The target was a YtkA-like domain-containing protein from Chloroflexota.

Target sequence: MTMDLFFPEDLTPRAAPEETRITELHAEPHPDRSRVRVNMEITPFQTRPYVDITLTDADGNEIATTSFVEPMTWKLEFTLHIRGKADPAGAYRLEARLYYPEGPAAEPVSYEFEIPKAE

Starting minibinder sequence: EDYEVIYIFYDEDNDEIEDFDTDDIDLEALRNAKSNIYEDPSGKRYFVIRVRQKDYIYIYVYPLN

Computed backbone of the complex, before any changes:
């Protein structure tokens, strides 16, 4: 009774906070040039982490920031819009920081991409 | 600081809904949620991403199953 022998979920080994990392981070610009689709994967974790994400342009201007507080999954897919720019074309850098409050922090992970000029 | 808050709702095909009816949505809860999950009074759940962009906070609201 103290243990359920039936596991309907996956049995993937889970990492402790010290070993939890961002294992995948990339973004795919939408053909409309106004948004990017972000995919982030995290080491399957024992404890849900915090993740801070920052998007900057080539001039170092902060375009967007967001945070995931104890996400329920280790595969995350979402969209960010490029707003407040007359011309979104150019290079961008996406940086993600995984950490535990009052606990370990992993090295930041970054991904660079370009939004093409309009034809 | 004070930010202008913009809400963007998506349908199940991830297309933006321009005239989403928010009568039964607690917009303050969406803005202030600690987690990325919001549940409306009917029990429907949403994935919520808060994005700070200059003087704006964008609240992206995606339906969950």

All structures and outcomes were computed predictions, and none was checked by experiment.

Trial 1 made Y60H and Y62L in the starting design, the initial template (the best design so far). In binder strand 4, Tyr60 had rested against target His81, while Tyr62 had grazed target Phe78 and Thr79. The predicted effect was negative. The variant could not be placed reliably on the target, and neither change could be singled out.

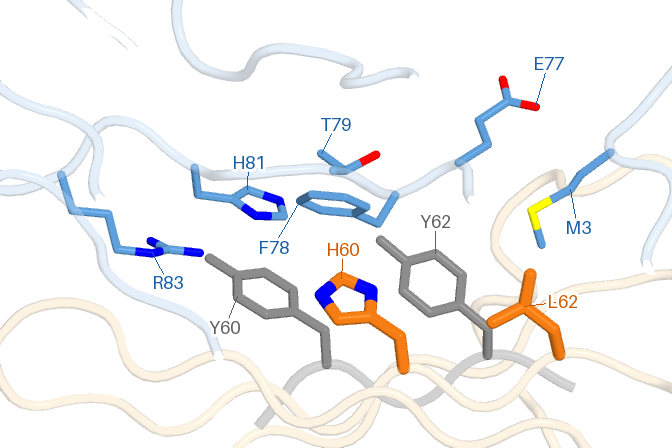
Y60H and Y62L with target Phe78, Thr79 and His81 (old side chains gray, new ones orange, target residues blue). Dashes in these pictures mark polar contacts in a single prediction; only those that persist from model to model count as bonds in the text.

Trial 2 combined Q53L, K54R and Y62S. Binder Gln53, in strand 3, had hydrogen-bonded to the backbone of target Ile63 and His81 and touched Ile63, Ala64 and Arg83. Binder loop residue Lys54 had no lasting contact, and Tyr62 only marginal ones. The changes had a negative predicted effect and left the binding mode uncertain. Leucine's inability to form side-chain hydrogen bonds may have contributed.

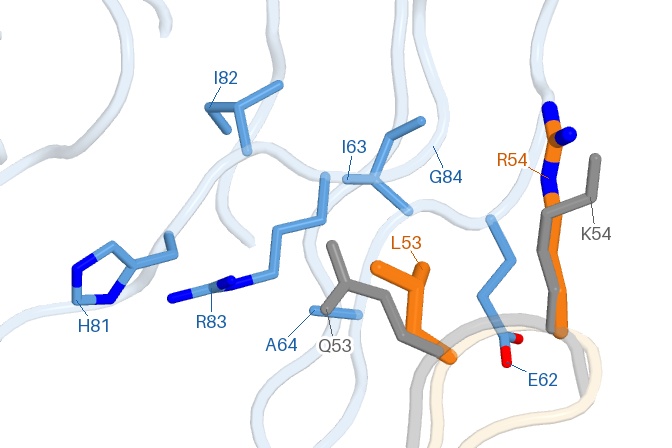
Q53L and K54R, overlaid on the template pose, with target Ile63, His81 and Arg83.

In trial 3, Y60R alone replaced the ring lying against target His81. The predicted effect was negative, with no dependable placement. Arginine may have been repelled by nearby target Arg83.

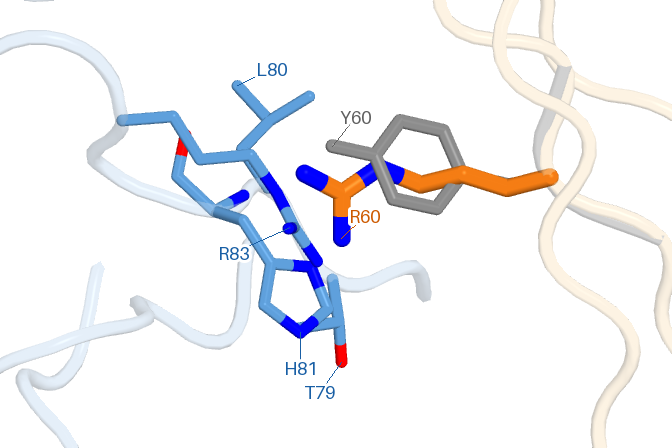
Y60R, overlaid on the template pose, with target His81 and Arg83.

Trial 4 paired F47Y, at a strand 3 contact with target Phe68, with Y62W, beside target Phe78 and Thr79. The pair was negative in predicted effect, and its contacts were unresolved. The added hydroxyl or the bulkier indole might have fitted poorly.

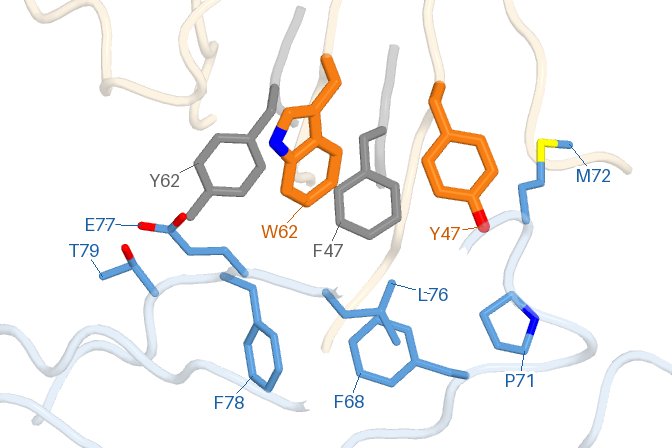
F47Y and Y62W with target Phe68, Phe78 and Thr79.

Trial 5 introduced E16G, R52E and Y62W. On the binder, loop residue Glu16 had no steady partner, Arg52 in strand 3 had paired its backbone with that of target Thr65, and Tyr62 had brushed the surface. The predicted effect was negative. No credible complex emerged to explain why.

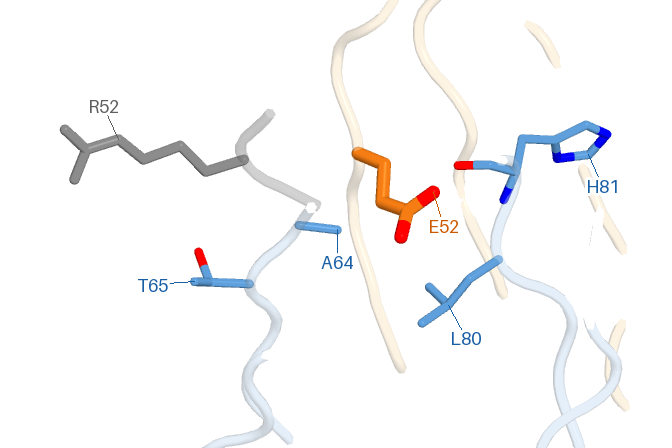
R52E, overlaid on the template pose, with target Ala64 and Thr65.

Trial 6 made E16P, R52Q and Y60P, altering the same loop position and the binder residues facing target Thr65 and His81. A negative effect was predicted, without a reliable pose. Proline, lacking an amide hydrogen, could have disturbed strand 4.

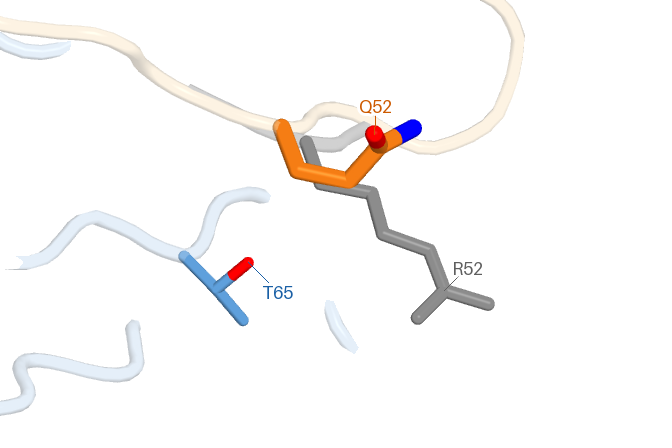
R52Q with target Thr65.

In trial 7, N36D changed a loop residue touching target Phe68, and Y60R replaced the ring against target His81. The predicted effect was negative and the placement uncertain. Because Y60R had been unfavorable alone, little could be inferred about N36D.

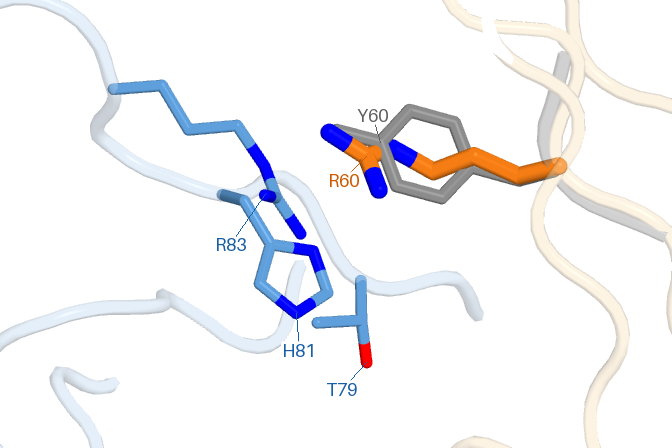
Y60R, overlaid on the template pose, with target Thr79, His81 and Arg83.

Trial 8 combined F47V, Y60E and Y62F, whose original rings had met target Phe68, His81 and, lightly, Phe78 and Thr79. The predicted effect was roughly neutral, and the template was retained. No trustworthy pose was obtained. An acid near target Arg83 might have offset losses elsewhere, but that remained conjecture.

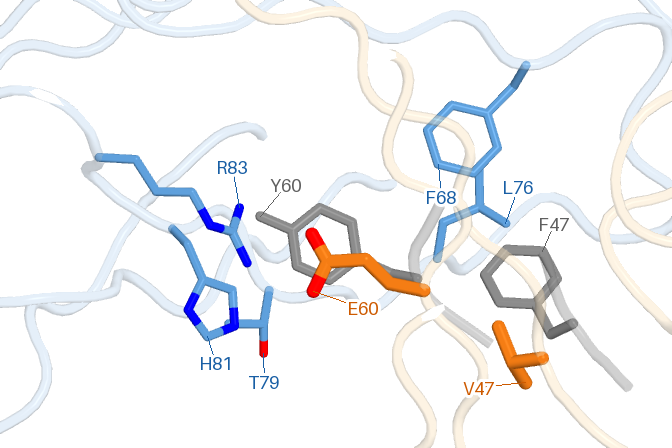
Y60E and F47V with target Phe68, His81 and Arg83.

Trial 9 introduced D15N, Q53F and Y58F. Binder Asp15 had sat in a loop without steady contact, Gln53 had hydrogen-bonded to the target backbone at Ile63 and His81, and binder Tyr58, in strand 4, had leaned on target Arg83. The predicted effect was strongly positive, and this variant became the template. Binder Phe53 covered target Ile63, Arg83 and Gly84, Phe58 kept the contact with target Arg83, and binder Asn15 remained unengaged. Aromatic packing against isoleucine and the aliphatic part of arginine plausibly outweighed the lost hydrogen bonds, although no change was isolated.

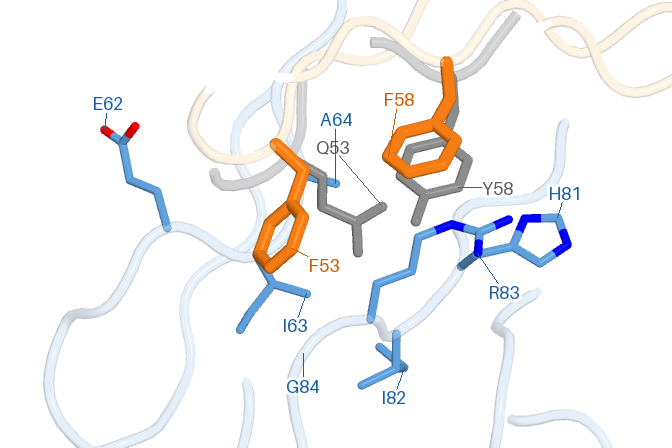
Q53F and Y58F with target Ile63, Arg83 and Gly84.

Trial 10 made F47Y, R52H and F53M along strand 3, which had engaged target Phe68, Thr65 and the Ile63, Arg83 and Gly84 patch at these positions. The predicted effect was negative. In a shifted pose, binder Tyr47 touched target Phe68 and Met72, binder His52 kept the backbone pairing, and Met53 met target Ala64, His81 and Arg83. Among other rearrangements, binder Asn36 exchanged target Phe68 for a hydrogen bond to the Val69 backbone. Losing the ring over target Ile63 and Gly84 was one possible cause.

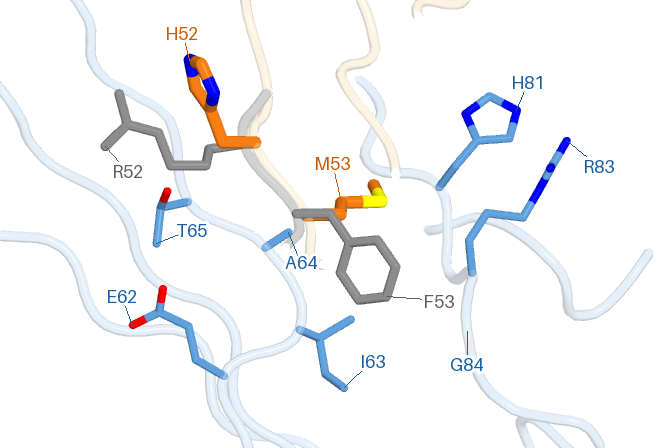
F53M and R52H with target Ile63, Thr65 and Arg83.

In trial 11, F53V, F58L and Y62L replaced both rings around target Arg83 and the one grazing target Thr79. A strongly negative effect was predicted, and the binder could no longer be placed with confidence. The smaller aliphatic side chains probably covered this surface less well.

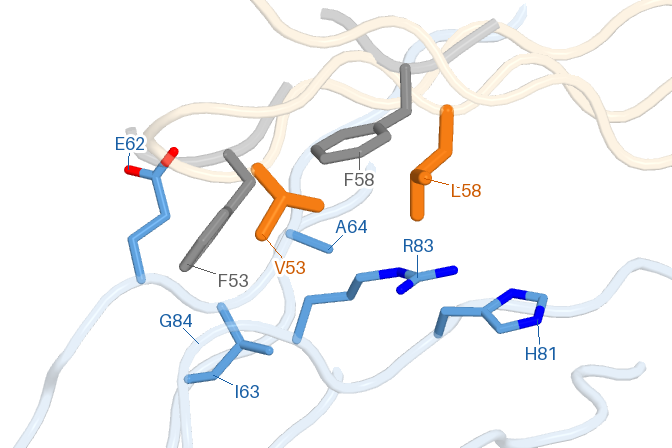
F53V and F58L with target Ile63, Arg83 and Gly84.

Trial 12 paired I49M with Y62E. Binder Ile49, in strand 3, had lain against target Thr66 and Phe78, and Tyr62 had skimmed target Thr79. The pair had a negative predicted effect. Binder Met49 contacted target Phe68 and Phe78 but not Thr66, while binder Glu62 found no stable partner. Either lost contact could have mattered.

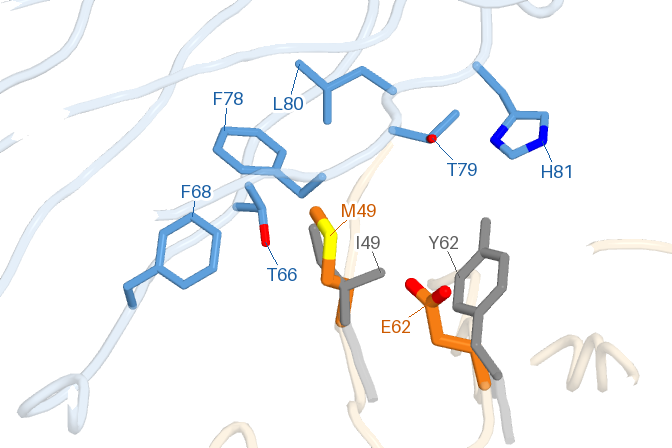
I49M and Y62E with target Thr66, Phe68, Phe78 and Thr79.

Trial 13 tested F58M alone, replacing a ring that lay on target Arg83. The predicted effect was negative. Met58 contacted target His81 instead, and the pose moved. Some new contacts formed, but binder Ile49, Val51 and Phe53 lost target Thr66, Ala64 and Gly84, respectively. The ring at position 58 thus appeared to help position the wider interface.

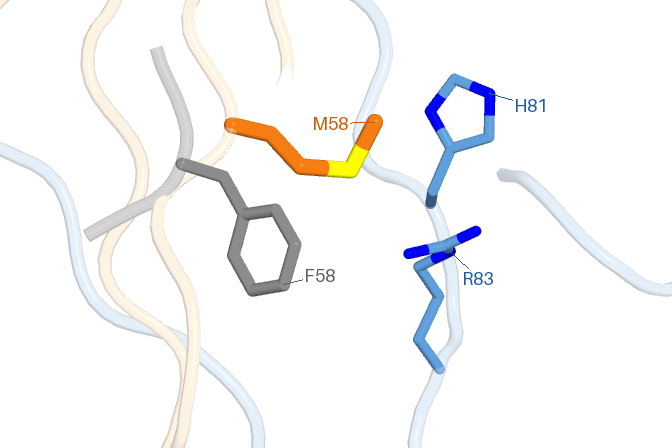
F58M with target His81 and Arg83.

Trial 14 made I37L in binder strand 2, where isoleucine had no persistent target contact. A positive effect was predicted, and the change entered the template. Leu37 made no steady contact either, so the contacts did not explain the gain.

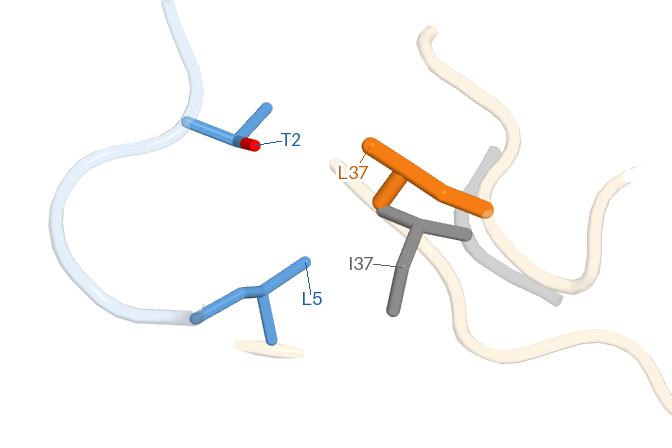
I37L with target Thr2 and Leu5.

Trial 15 combined F47Y and Y62F. In this template, binder Phe47 had nestled against target Phe68 and Phe78, and Tyr62 had lightly touched target Thr79. The predicted effect was strongly negative, with no reliable complex. Every variant carrying F47Y had fared worse, suggesting that a hydroxyl suited this nonpolar patch poorly, though it was never tested alone.

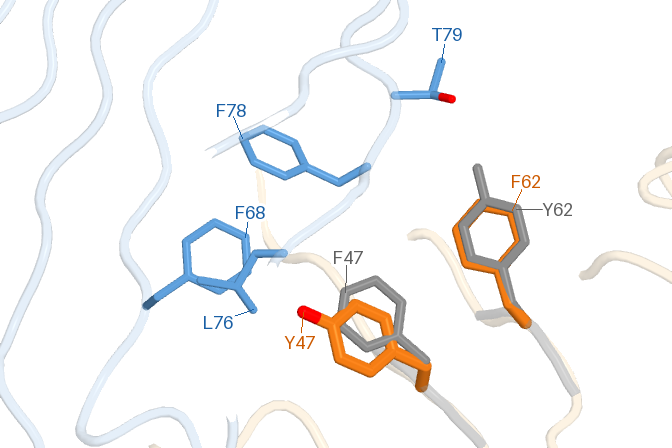
F47Y and Y62F, overlaid on the template pose, with target Phe68, Phe78 and Thr79.

In trial 16, F53K replaced the ring covering target Ile63, Arg83 and Gly84. This single change had a strongly negative predicted effect and left the pose unresolved. Lysine presumably gave up the packing while bringing a like charge toward target Arg83.

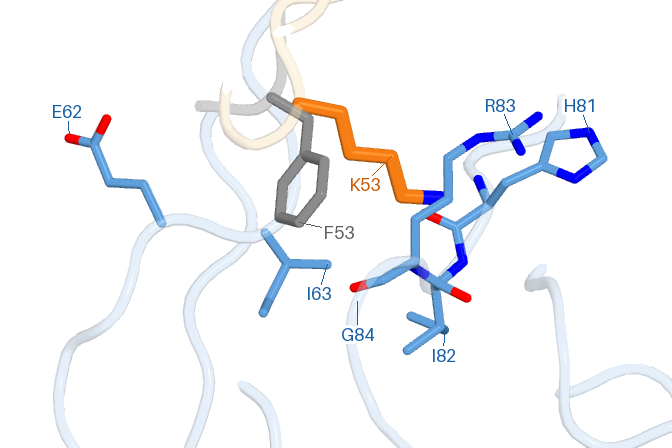
F53K, overlaid on the template pose, with target Ile63, Arg83 and Gly84.

Trial 17 tested R52H at the backbone pairing with target Thr65. The predicted effect was about neutral, so the template stood. Binder His52 preserved the hydrogen bond, which suggested that the other changes in trial 10 had caused that decline.

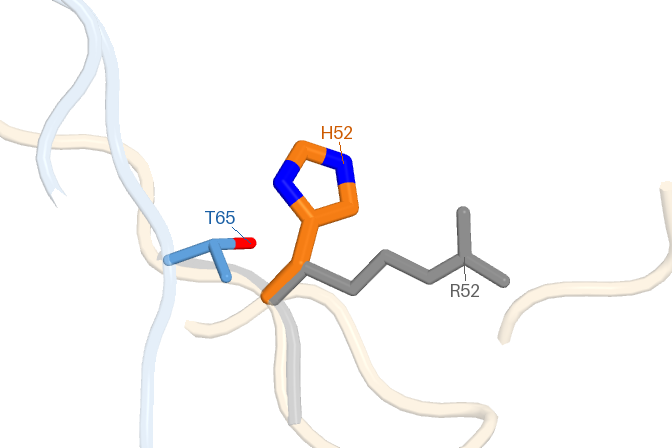
R52H with target Thr65.

Trial 18 made R52K at the same contact with target Thr65. Little difference was predicted, and the template kept Arg52. Lysine also maintained the pairing, as expected of an interaction between main-chain atoms.

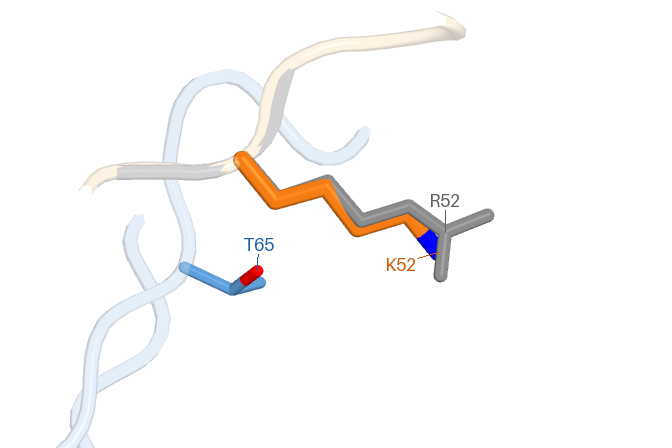
R52K with target Thr65.

Trial 19 paired I49L with Y60D. Binder Ile49 had touched target Thr66 and Phe78, while Tyr60 had rested on target His81 and, in this template, hydrogen-bonded to Arg83. The predicted effect was positive, and both changes were kept. Leu49 reached target Phe68 as well as Thr66 and Phe78, and Asp60 formed a salt bridge with target Arg83. Binder Tyr10 now lay against target His81 and hydrogen-bonded to it, and binder Asn14 gained a backbone hydrogen bond to target Arg35. Fuller nonpolar packing and charge complementarity were both plausible contributors, but could not be separated.

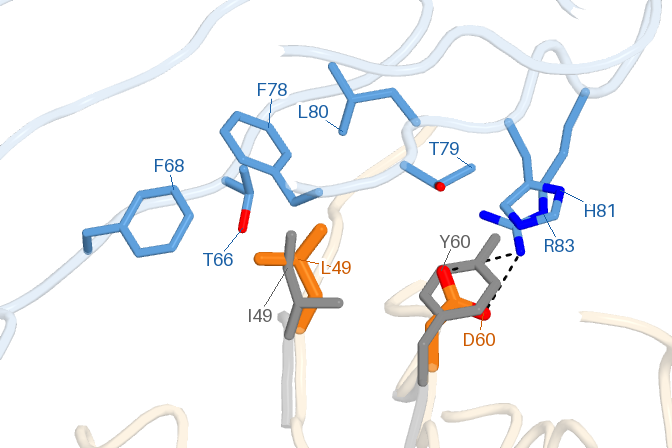
I49L and Y60D with target Thr66, Phe68, Phe78, His81 and Arg83.

The trial 19 variant was the best design overall, carrying D15N, I37L, I49L, Q53F, Y58F and Y60D. Its interface was modelled with confidence and predicted to be far better than that of the starting design.

Final sequence: EDYEVIYIFYDEDNNEIEDFDTDDIDLEALRNAKSNLYEDPSGKRYFVLRVRFKDYIFIDVYPLN

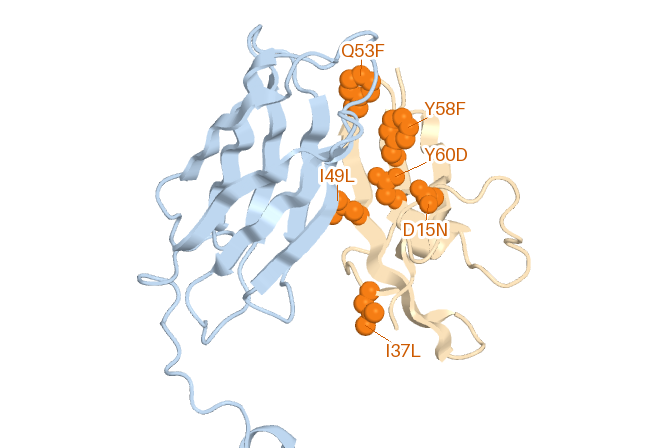
The final complex, with the target pale blue, the binder pale orange and side chains differing from the start as orange spheres.

Overall, the predictions favored a binder whose strand 3 hydrogen-bonded through its backbone, at positions 50 and 52, to target Thr66 and Thr65. Position 52 accepted arginine, histidine or lysine. Nonpolar binder side chains flanked this pairing, with Phe47 and Leu49 against target Phe68 and Phe78, and Val51 against target Ala64. Around target Arg83, the favored arrangement was phenylalanine at binder positions 53 and 58 and aspartate at 60. Binder Tyr10 and Tyr62 supplied hydrogen bonds to target His81, and leucine was preferred at binder position 37 for reasons that stayed unclear.

The predictions disfavored lysine at binder position 53 and arginine at 60, both near target Arg83, as well as nonaromatic replacements for Phe53 or Phe58. Evidence from combined changes also argued, less firmly, against tyrosine at 47, proline at 60 and replacing Tyr62.